Q: The target is Tat pathway signal sequence protein, from Marasmiineae.
Its sequence: MYVLAPAQDAIRYETIKFHSGFGSDLPIYDQPPSPEVDAAWESLYEFALNKVPRNEAALMANKTYPILGEEDHYMIALDVFHELHCLNEMRKAMYPEYYPVTDEGIHTPHMRHCISSLRQSIACSADITPIVWQWSERSQAAKERSDVVHSCRDFQKLKSWAENHFVPLQQNMSVYIEDDLEIPTFR
The starting binder, a minibinder of 69 residues: SFAMLVFYGGLDPEAAAKQYVRESVESAKKLSGGKMTTAEALQKLVEIFEKYIHKMEKAVAERALAELQ

Co-folded model of the target and the binder:
């Protein structure tokens, strides 16, 4: 494999039935703002800064920066954690009475970046799970259902990979580190 | 744009955890309509942080609760 994703070997698949997010089918992530809701969301991406050894970093499509104080390792983040952070920021924007809005409002360059990243990620992964229509006796109509079974990557295994590769030390991004990492595909 | 995570961008992780706990206490008290004491909020937060495995935030909350004795 000429382009390595360092977490590739952590990928496992599982079957998950999605929640609808309507009525009583509201997992913690879908509930009104509270410290528990925030803790649940934050837990999804709490190990988002990761390190990989130089031999793996050299096989990636793009060059990355070494870790200050551990320069035989290089920093990455898995995009799924970045995207979940972005989604949580968008969720918070829906509740200005609970999450104070700055003088810049909600139409910031950061918010536009979050929306763009999510659009690209959703299109890139291109979930092909069939959404179905089923007869609803309550509605007396065929109703769309997207709260159906999906084949998913096992997110908890990926989160465990991130924990095992977590960078716990504060990184000073202003420190220049001379580095000779060569990327075989892109210089 | 924000390439790195908000919680680690140039901040001390321990200081960030302390700030997060303080904000969570204020939010819990606000949601209770002012009926919840700081100690009660911290006790609830310890349970929440244990449930969602926020180890540093749990330790910060436990220390703060102990200091209220």
């Amino acid at each position: 494999m000429y382009v390595l994703a360092p977490a590739q070997d952590a990928i496992r698949y599982e079957t998950i039935k999605f929640h609808s997010g309507f009525g009583s089918d509201l997992p913690i992530y879908d509930q009104p703002p509270s410290p528990e809701v925030d803790a649940a969301w934050e837990s999804l991406y709490e190990f988002a800064l990761n390190k990989v050894p130089r031999n793996e970093a050299a096989l990636m499509a793009n060059k990355t920066y070494p870790i200050l104080g551990e320069e035989d390792h290089y920093m990455i983040a898995l995009d799924v954690f970045h995207e979940l952070h972005c989604l949580n920021e968008m969720r918070k924007a829906m509740y200005p009475e609970y999450y104070p809005v700055t003088d810049e409002g909600i139409h910031t360059p950061h918010m536009r970046h979050c929306i763009s990243s999510l659009r690209q990620s959703i299109a890139c992964s291109a979930d092909i799970t069939p959404i179905v229509w089923q007869w609803s006796e309550r509605s007396q109509a065929a109703k769309e259902r997207s709260d159906v079974v999906h084949s998913c990557r096992d997110f908890q295994k990926l989160k465990s990979w991130a924990e095992n590769h977590f960078v716990p030390l504060q990184q000073n991004m202003s420190v220049y580190i001379e580095d000779d990492l060569e990327i075989p595909t892109f210089r | 744009s924000f390439a790195m995570l908000v919680f680690y961008g140039g901040l001390d992780p321990e200081a960030a955890a302390k700030q997060y706990v303080r904000e969570s206490v204020e939010s819990a008290k606000k949601l209770s309509g002012g009926k919840m004491t700081t100690a009660e909020a911290l006790q609830k937060l310890v349970e929440i942080f244990e449930k969602y495995i926020h180890k540093m935030e749990k330790a910060v909350a436990e220390r703060a609760l102990a200091e209220l004795q």
Everything said here about structures and outcomes is computed by a structure prediction model, and no experiment has tested it. The first candidate is I53→G, in the loop between the binder's helices 3 and 4. Is the I53→G variant worth pursuing for binding, with the starting design as the parent?

A: No, it is predicted to bind far worse, so the parent stays. In the parent, I53 only grazes target E46, and with G53 the model no longer places the binder confidently. So little contact is at stake that the loss probably comes from within the binder: glycine has no side chain and makes a loop more flexible.

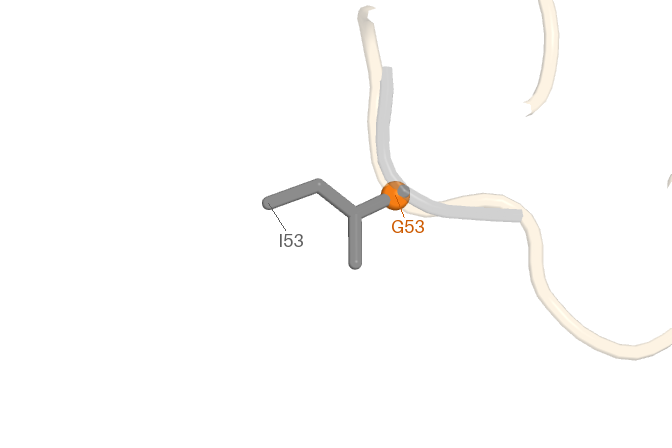
Close-up of I53→G laid onto the parent's pose, old side chain gray and new one orange, with no target residue (blue) close enough to be drawn. Dashes in these pictures mark polar contacts in a single prediction; the text follows the consensus of the predictions, so the two can differ.

Q: Next, two changes together on the same parent: L11→M near the end of helix 1, and H54→N in the loop before helix 4. Could I trouble you to assess whether L11→M + H54→N turns this into a better or a worse binder?

A: A better binder, by prediction, and it becomes the parent. M11 touches target Q170 as lightly as L11 did. N54 keeps the side-chain H-bond to the backbone of target A39 but gives up H54's packing on E42 and S43. Elsewhere, binder M4 now packs on H85, F7 on A77 and D12 on Q170. Asparagine is smaller than histidine and still polar enough for that H-bond, which may help, but the two changes came together and neither can be credited alone.

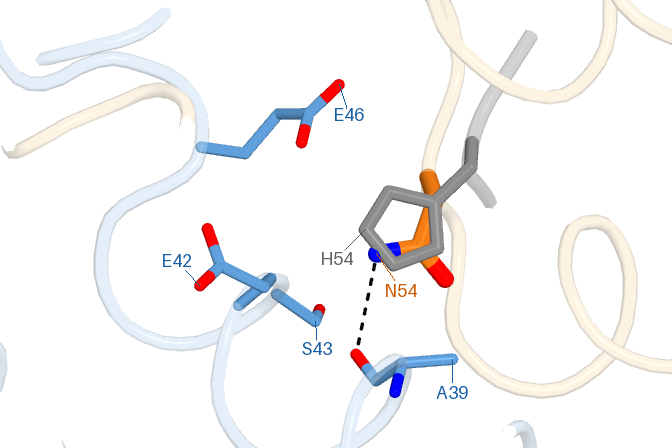
Close-up of H54→N, with target residues A39, E42, S43 and E46.

Q: On the new parent, S27→G in helix 2 and K55→L at the start of helix 4. Would the S27→G + K55→L variant be preferred over the parent for engaging the target?

A: No, the parent is predicted to bind better, and it stays. S27 had an H-bond to target Y98, and G27 has no side chain to make one. K55 had a salt bridge with target E163. L55 keeps only the backbone H-bond to E46, since leucine carries no charge. Either loss could plausibly hurt, and this pair can't separate them. A few new contacts, such as binder V6 on A48, don't make up the difference.

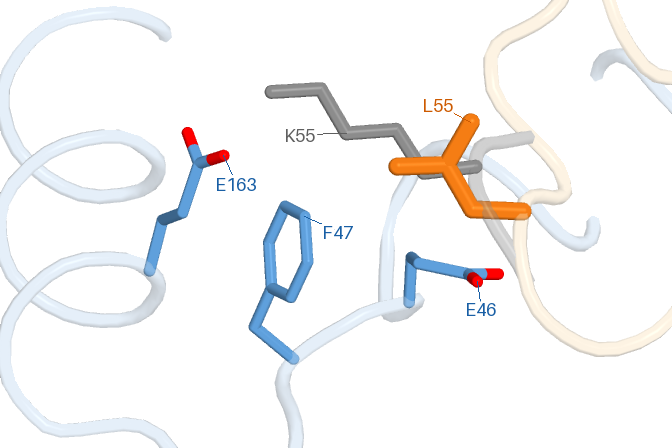
Close-up of K55→L, with target residues E46, F47 and E163.

Q: I53→G again, now on the parent that carries M11 and N54. True or false: relative to that parent, I53→G would favor binding to the target.

A: False; it is predicted to disfavor binding, and by a large margin. The parent is kept. I53 lightly touches target S43 and E46 here, and the glycine version again has no pose the model trusts. The new background doesn't rescue it, which fits the idea that isoleucine matters more for holding the binder's own shape than for touching the target.

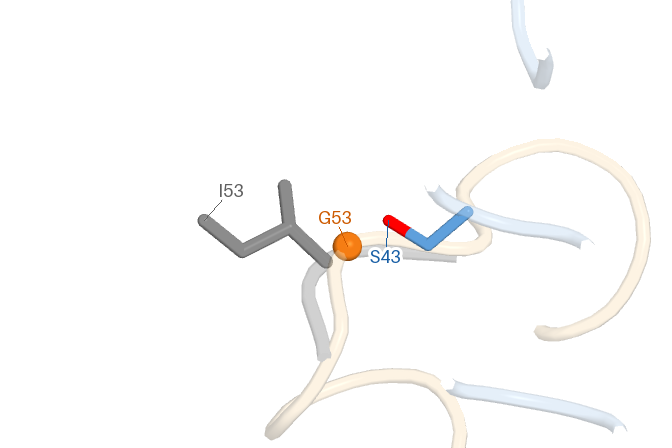
Close-up of I53→G on the second parent, with target residue S43.

Q: One position along the loop, N54→Q keeps the same amide group on a longer side chain. Would the N54→Q variant bind the target better or worse than the parent?

A: Worse than the parent, the model expects, so N54 stays. N54's side chain H-bonds to the backbone of target A39. Q54 still packs on A39 and reaches E46, but that H-bond is gone. The backbone H-bonds from binder K55 and M56 to E46 disappear too. The likely reason is length: the extra carbon seems to carry the amide out of place.

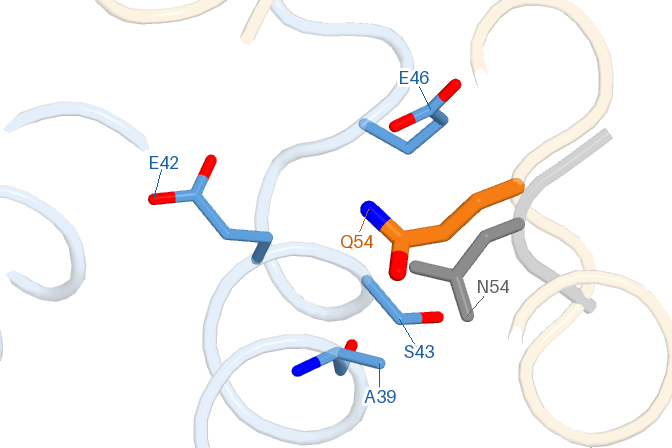
Close-up of N54→Q, with target residues A39, E42, S43 and E46.

Q: Now Y20→F in helix 2, which removes only a hydroxyl. Is Y20→F harmful or helpful to the complex with the target?

A: Helpful, according to the prediction, and F20 joins the parent. Y20 packs on target E42, while F20 packs on D38, A39 and E42. Without a polar hydroxyl to accommodate, the ring may settle more easily against A39 and the carbon portions of its acidic neighbors. Binder K55 also gains packing on E163, though Y52 loses its packing on A39.

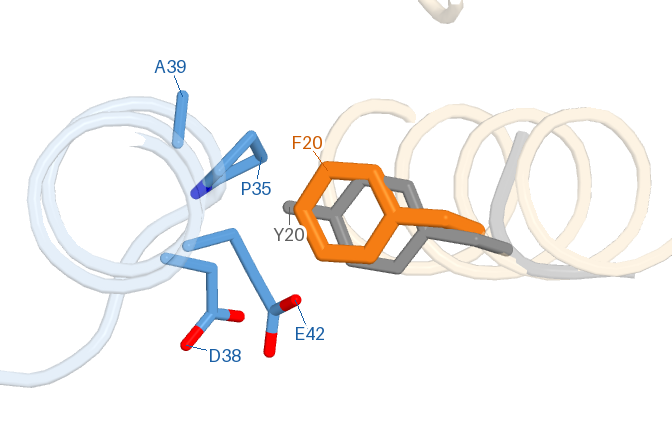
Close-up of Y20→F, with target residues P35, D38, A39 and E42.

Q: The parent now has M11, F20 and N54. In helix 4, E57 sits near target E46, and both are negative. Is the E57→P variant worth pursuing for binding?

A: No, it is predicted to bind far worse, and the parent holds. Removing a like charge beside E46 might look attractive, but with P57 there is no confident placement on the target at all. Proline lacks the backbone N–H that helices use and tends to kink them, so damage to helix 4 probably outweighs any relief in charge.

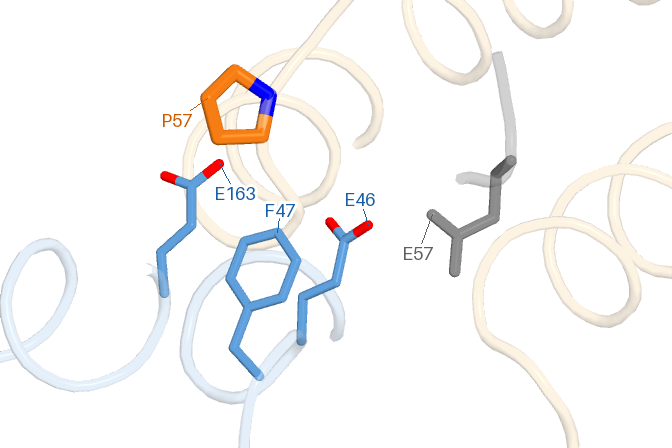
Close-up of E57→P laid onto the parent's pose, with target residues E46, F47 and E163.

Q: With F20 in place, I53→G comes up once more. Could I trouble you to assess whether it turns this binder into a better or a worse binder?

A: A much worse one, by prediction, and the parent is unchanged. This time the model does place the binder, and G53 grazes the same target residues as I53, S43 and E46. The one listed loss is binder F7's packing on H82. Contacts this similar don't explain so large a drop; a looser loop remains the likeliest reading.

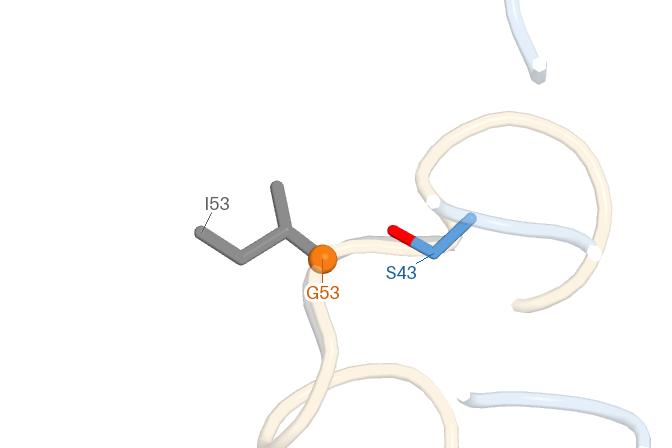
Close-up of I53→G on the parent carrying F20, with target residue S43.

Q: P13→L is at the start of helix 2, where P13 packs on target F166 and P168. Would the P13→L variant be preferred over the parent for engaging the target?

A: No; neither is predicted to bind better, so the parent is retained. L13 still packs on F166 but leaves P168. Binder Y52 gains packing on A39 while K55 loses its packing on E163. One greasy side chain replaces another on a greasy patch, which may be why little changes.

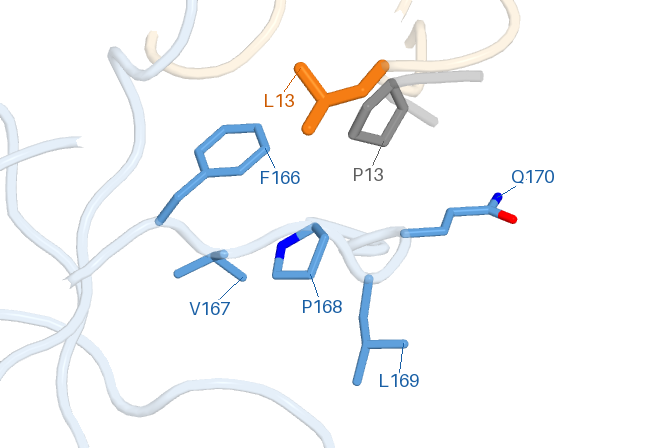
Close-up of P13→L, with target residues F166, V167, P168, L169 and Q170.

Q: Two changes to the same parent: I48→L in helix 3 and K55→N in helix 4. True or false: relative to the parent, I48→L + K55→N would favor binding to the target.

A: False; the pair is predicted to disfavor binding strongly, and the parent stays. L48 packs on target P35 as well as E36, slightly more than I48 does. N55 keeps the backbone H-bond to E46 but loses both the packing and the salt bridge with E163, as expected for a shorter, uncharged side chain. That loss is the more obvious suspect, though this candidate alone can't prove it.

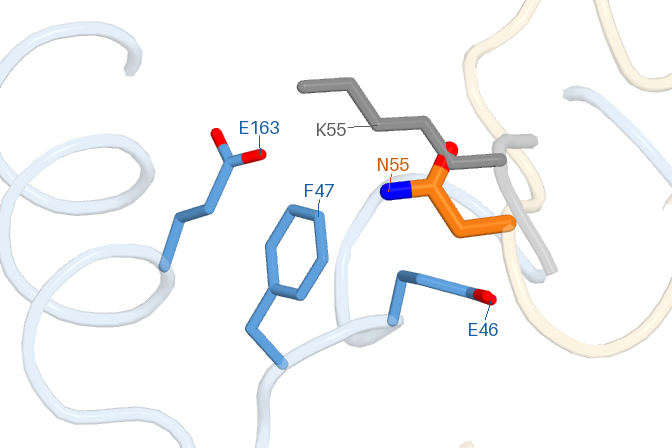
Close-up of K55→N, with target residues E46, F47 and E163.

Q: P13→L returns, joined by F2→N near the start of helix 1. Would the F2→N + P13→L variant bind the target better or worse than the parent?

A: Far worse than the parent, in the model's estimate, so neither change is kept. P13→L alone came out about even on this same parent, so suspicion falls on F2→N or on the combination. F2 only brushes target Y45 and A48, and N2 only brushes H85 and E89. Swapping a large aromatic for a small polar side chain may cost the binder some of its own packing.

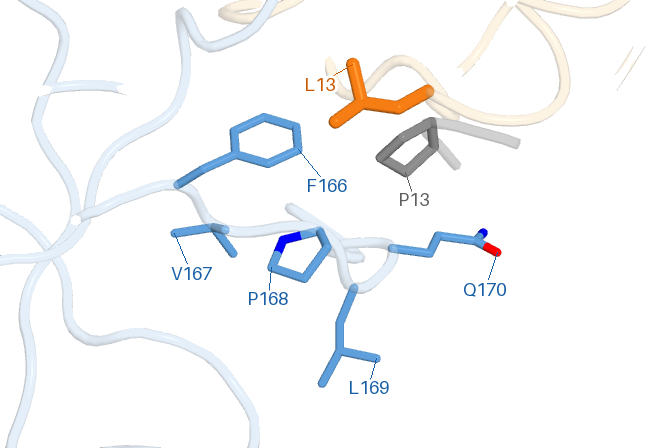
Close-up of P13→L in the pair with F2→N, with target residues F166, V167, P168, L169 and Q170.

Q: I48→M puts a longer, more flexible side chain on helix 3. Is I48→M harmful or helpful to the complex with the target?

A: Harmful, the prediction says, though not drastically; I48 stays. The contacts point the other way: M48 packs on target P35, E36 and A39, where I48 packs only on E36, and binder Y52 gains A39. Nothing in this interface explains the result, so more contact does not guarantee a better candidate.

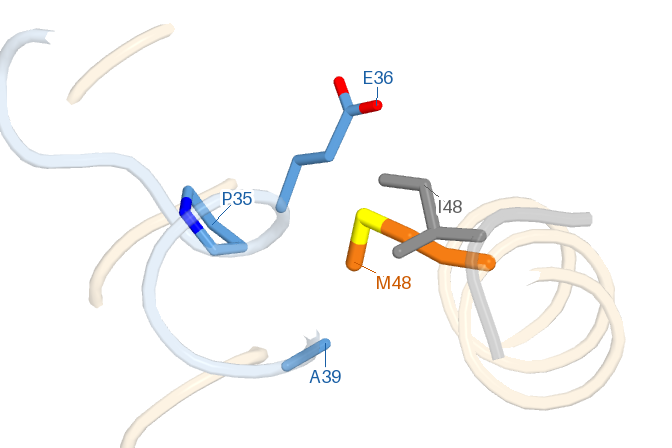
Close-up of I48→M, with target residues P35, E36 and A39.

Q: I48→L on its own, then, without K55→N. Is the I48→L variant worth pursuing for binding?

A: Not for binding; it is predicted to be about unchanged, and the parent remains. L48 packs on target P35 and E36, and the small gains and losses elsewhere seem to balance. Leucine and isoleucine are close in size and equally nonpolar. This also sheds light on the earlier pair: with I48→L roughly neutral alone, the large drop there points to K55→N, or to the two acting together.

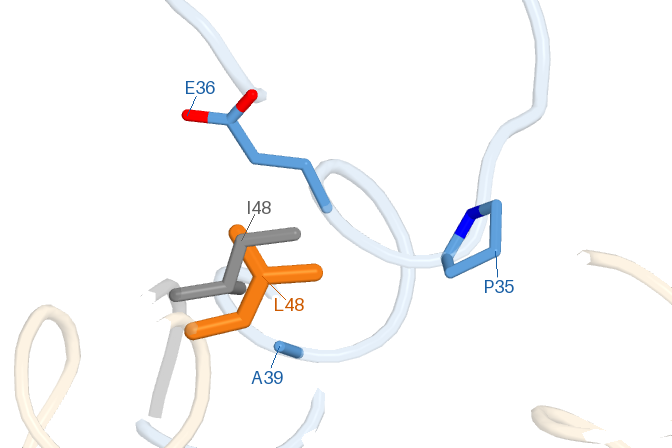
Close-up of I48→L, with target residues P35, E36 and A39.

Q: Another pair: M11→H in helix 1 and Y52→F in helix 3. Could I trouble you to assess whether M11→H + Y52→F turns this into a better or a worse binder?

A: A far worse binder, by prediction, and the parent keeps its place. Y52 packs on target I28, E36 and A40 and H-bonds to E36, and its backbone H-bonds to S43. F52 has none of this and merely brushes H107. H11 has no steady contact, and binder K51 loses its salt bridge with E36. Phenylalanine lacks the hydroxyl for an H-bond to E36, a plausible cause, but M11→H may share the blame.

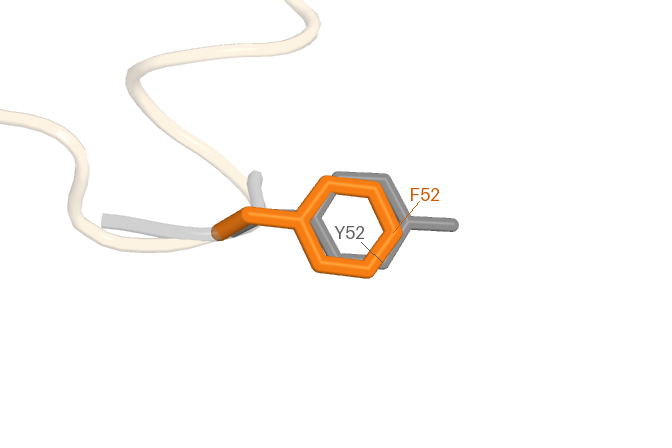
Close-up of Y52→F, the old binder laid onto the new pose, with no target residue close enough to be drawn.

Q: K55→D replaces a positive side chain with a negative one. Would the K55→D variant be preferred over the parent for engaging the target?

A: No, the parent is predicted to bind far better. K55 pairs with target E163 and sits beside E46, both negative. D55 should repel them, and the model finds no confident pose for it.

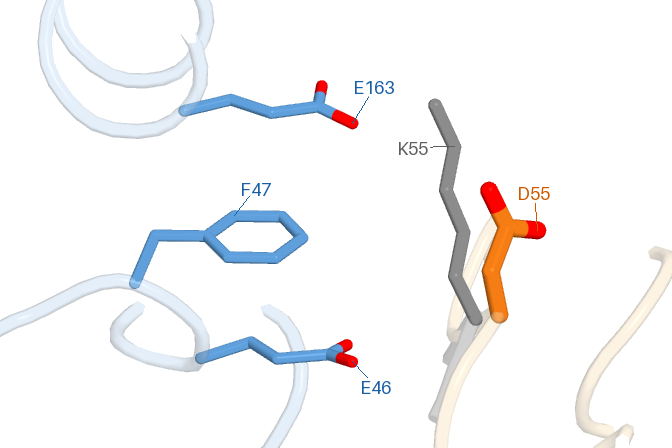
Close-up of K55→D laid onto the parent's pose, with target residues E46, F47 and E163.

Q: Back at the start of helix 2 with P13→M. True or false: relative to the parent, P13→M would favor binding to the target.

A: False; binding is predicted to be essentially unaffected, and the parent carries on. M13 gives up target F166 and P168 and packs on L49 instead. As with leucine, a nonpolar side chain finds nonpolar company here.

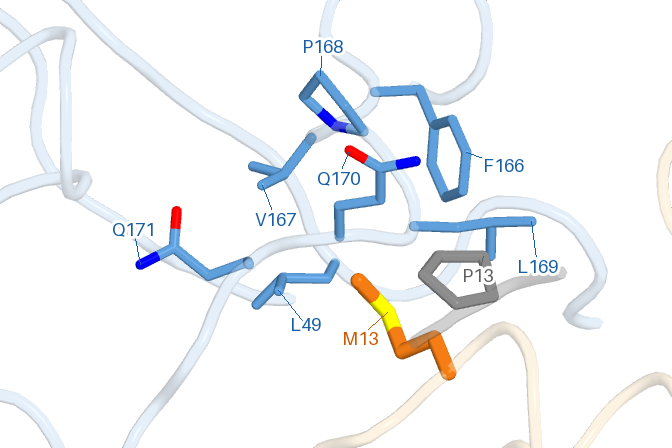
Close-up of P13→M, with target residues L49, F166, V167, P168, L169, Q170 and Q171.

Q: F2→Y keeps the aromatic ring near the start of helix 1 and adds a hydroxyl. Would the F2→Y variant bind the target better or worse than the parent?

A: Better than the parent, the model predicts, so Y2 is carried forward. Yet Y2 itself has no steady contact with the target, where F2 brushed Y45 and A48. The gains are elsewhere: binder M11 packs on L49 and M173, and K55 on F47. How a change at position 2 leads to them is not clear from the contacts.

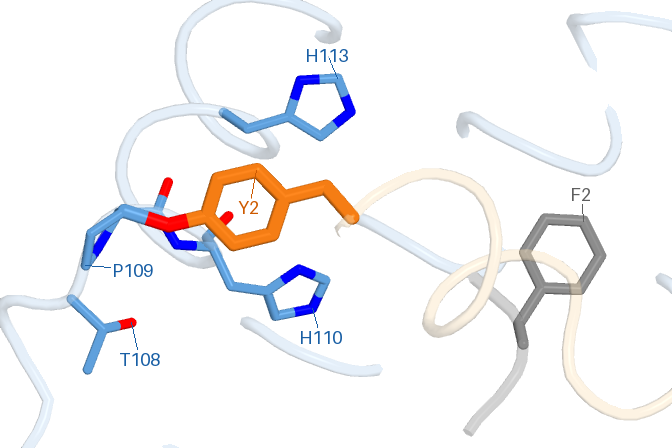
Close-up of F2→Y, the old binder laid onto the new pose, with target residues T108, P109, H110 and H113.

Q: On this parent, with Y2, M11, F20 and N54, E57→P is tried again. Is it harmful or helpful to the complex with the target?

A: Harmful, and by a wide margin in the prediction; E57 stays. The confident pose is lost again. E57 still sits near the like-charged target E46, but a proline within helix 4 looks like the greater problem.

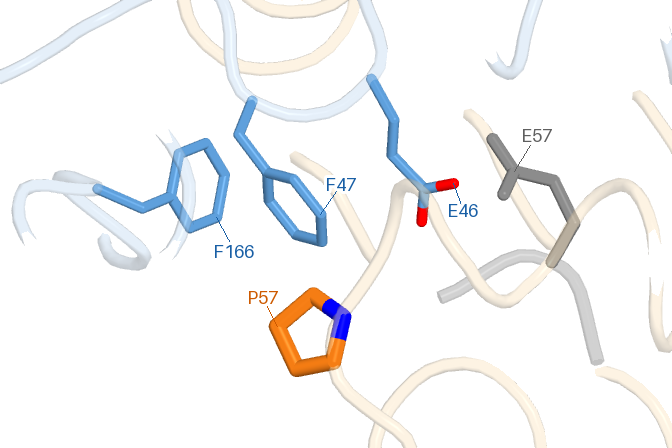
Close-up of E57→P on the parent carrying Y2, with target residues E46, F47 and F166.

Q: Which design is the best overall, then?

A: The parent from that comparison: the start plus F2→Y, L11→M, Y20→F and H54→N. It is predicted to be far better than the starting design, with a confident interface.
Its sequence: SYAMLVFYGGMDPEAAAKQFVRESVESAKKLSGGKMTTAEALQKLVEIFEKYINKMEKAVAERALAELQ

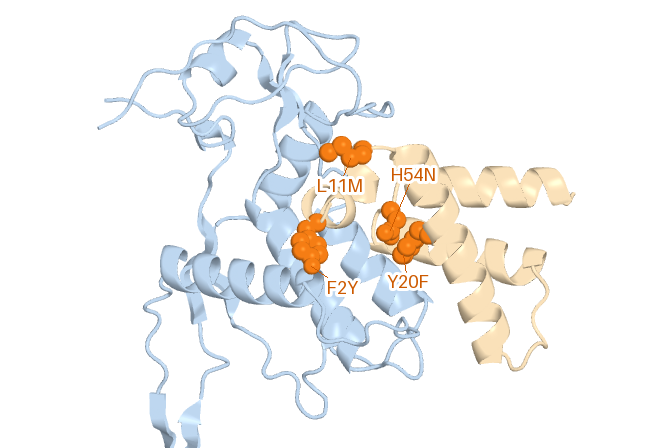
The whole final complex, target pale blue and binder pale orange, with the side chains that differ from the start shown as orange spheres.

Q: What does this target want from a binder?

A: The predictions favor a positive charge facing target E163 and E46. K55 supplies it: aspartate alone is far worse, and leucine and asparagine also lose, though each came with a second change. K51 forms a similar salt bridge with E36 but was never varied. Around A39, they favor a short amide at position 54, since N54 makes an H-bond that glutamine loses, and a plain aromatic ring at position 20. Y52, with its ring and its H-bond to E36, looks worth keeping, as does S27 with its H-bond to Y98, but both were tested only in pairs.

Some positions are more tolerant. At 13, near F166, P168 and L49, proline, leucine and methionine come out about level. At 48, isoleucine and leucine are equivalent, while methionine is worse for no visible reason. M11 sits well against L49 and M173, though it arrived together with N54. Position 2 appears to favor an aromatic, tyrosine over phenylalanine, despite having little contact of its own.

What to avoid is a negative charge at 55, glycine at 53 and proline at 57. The last two positions touch the target lightly or unfavorably, yet those changes are among the most damaging predicted here, a reminder that a binder probably has to hold its own shape before its contacts can count.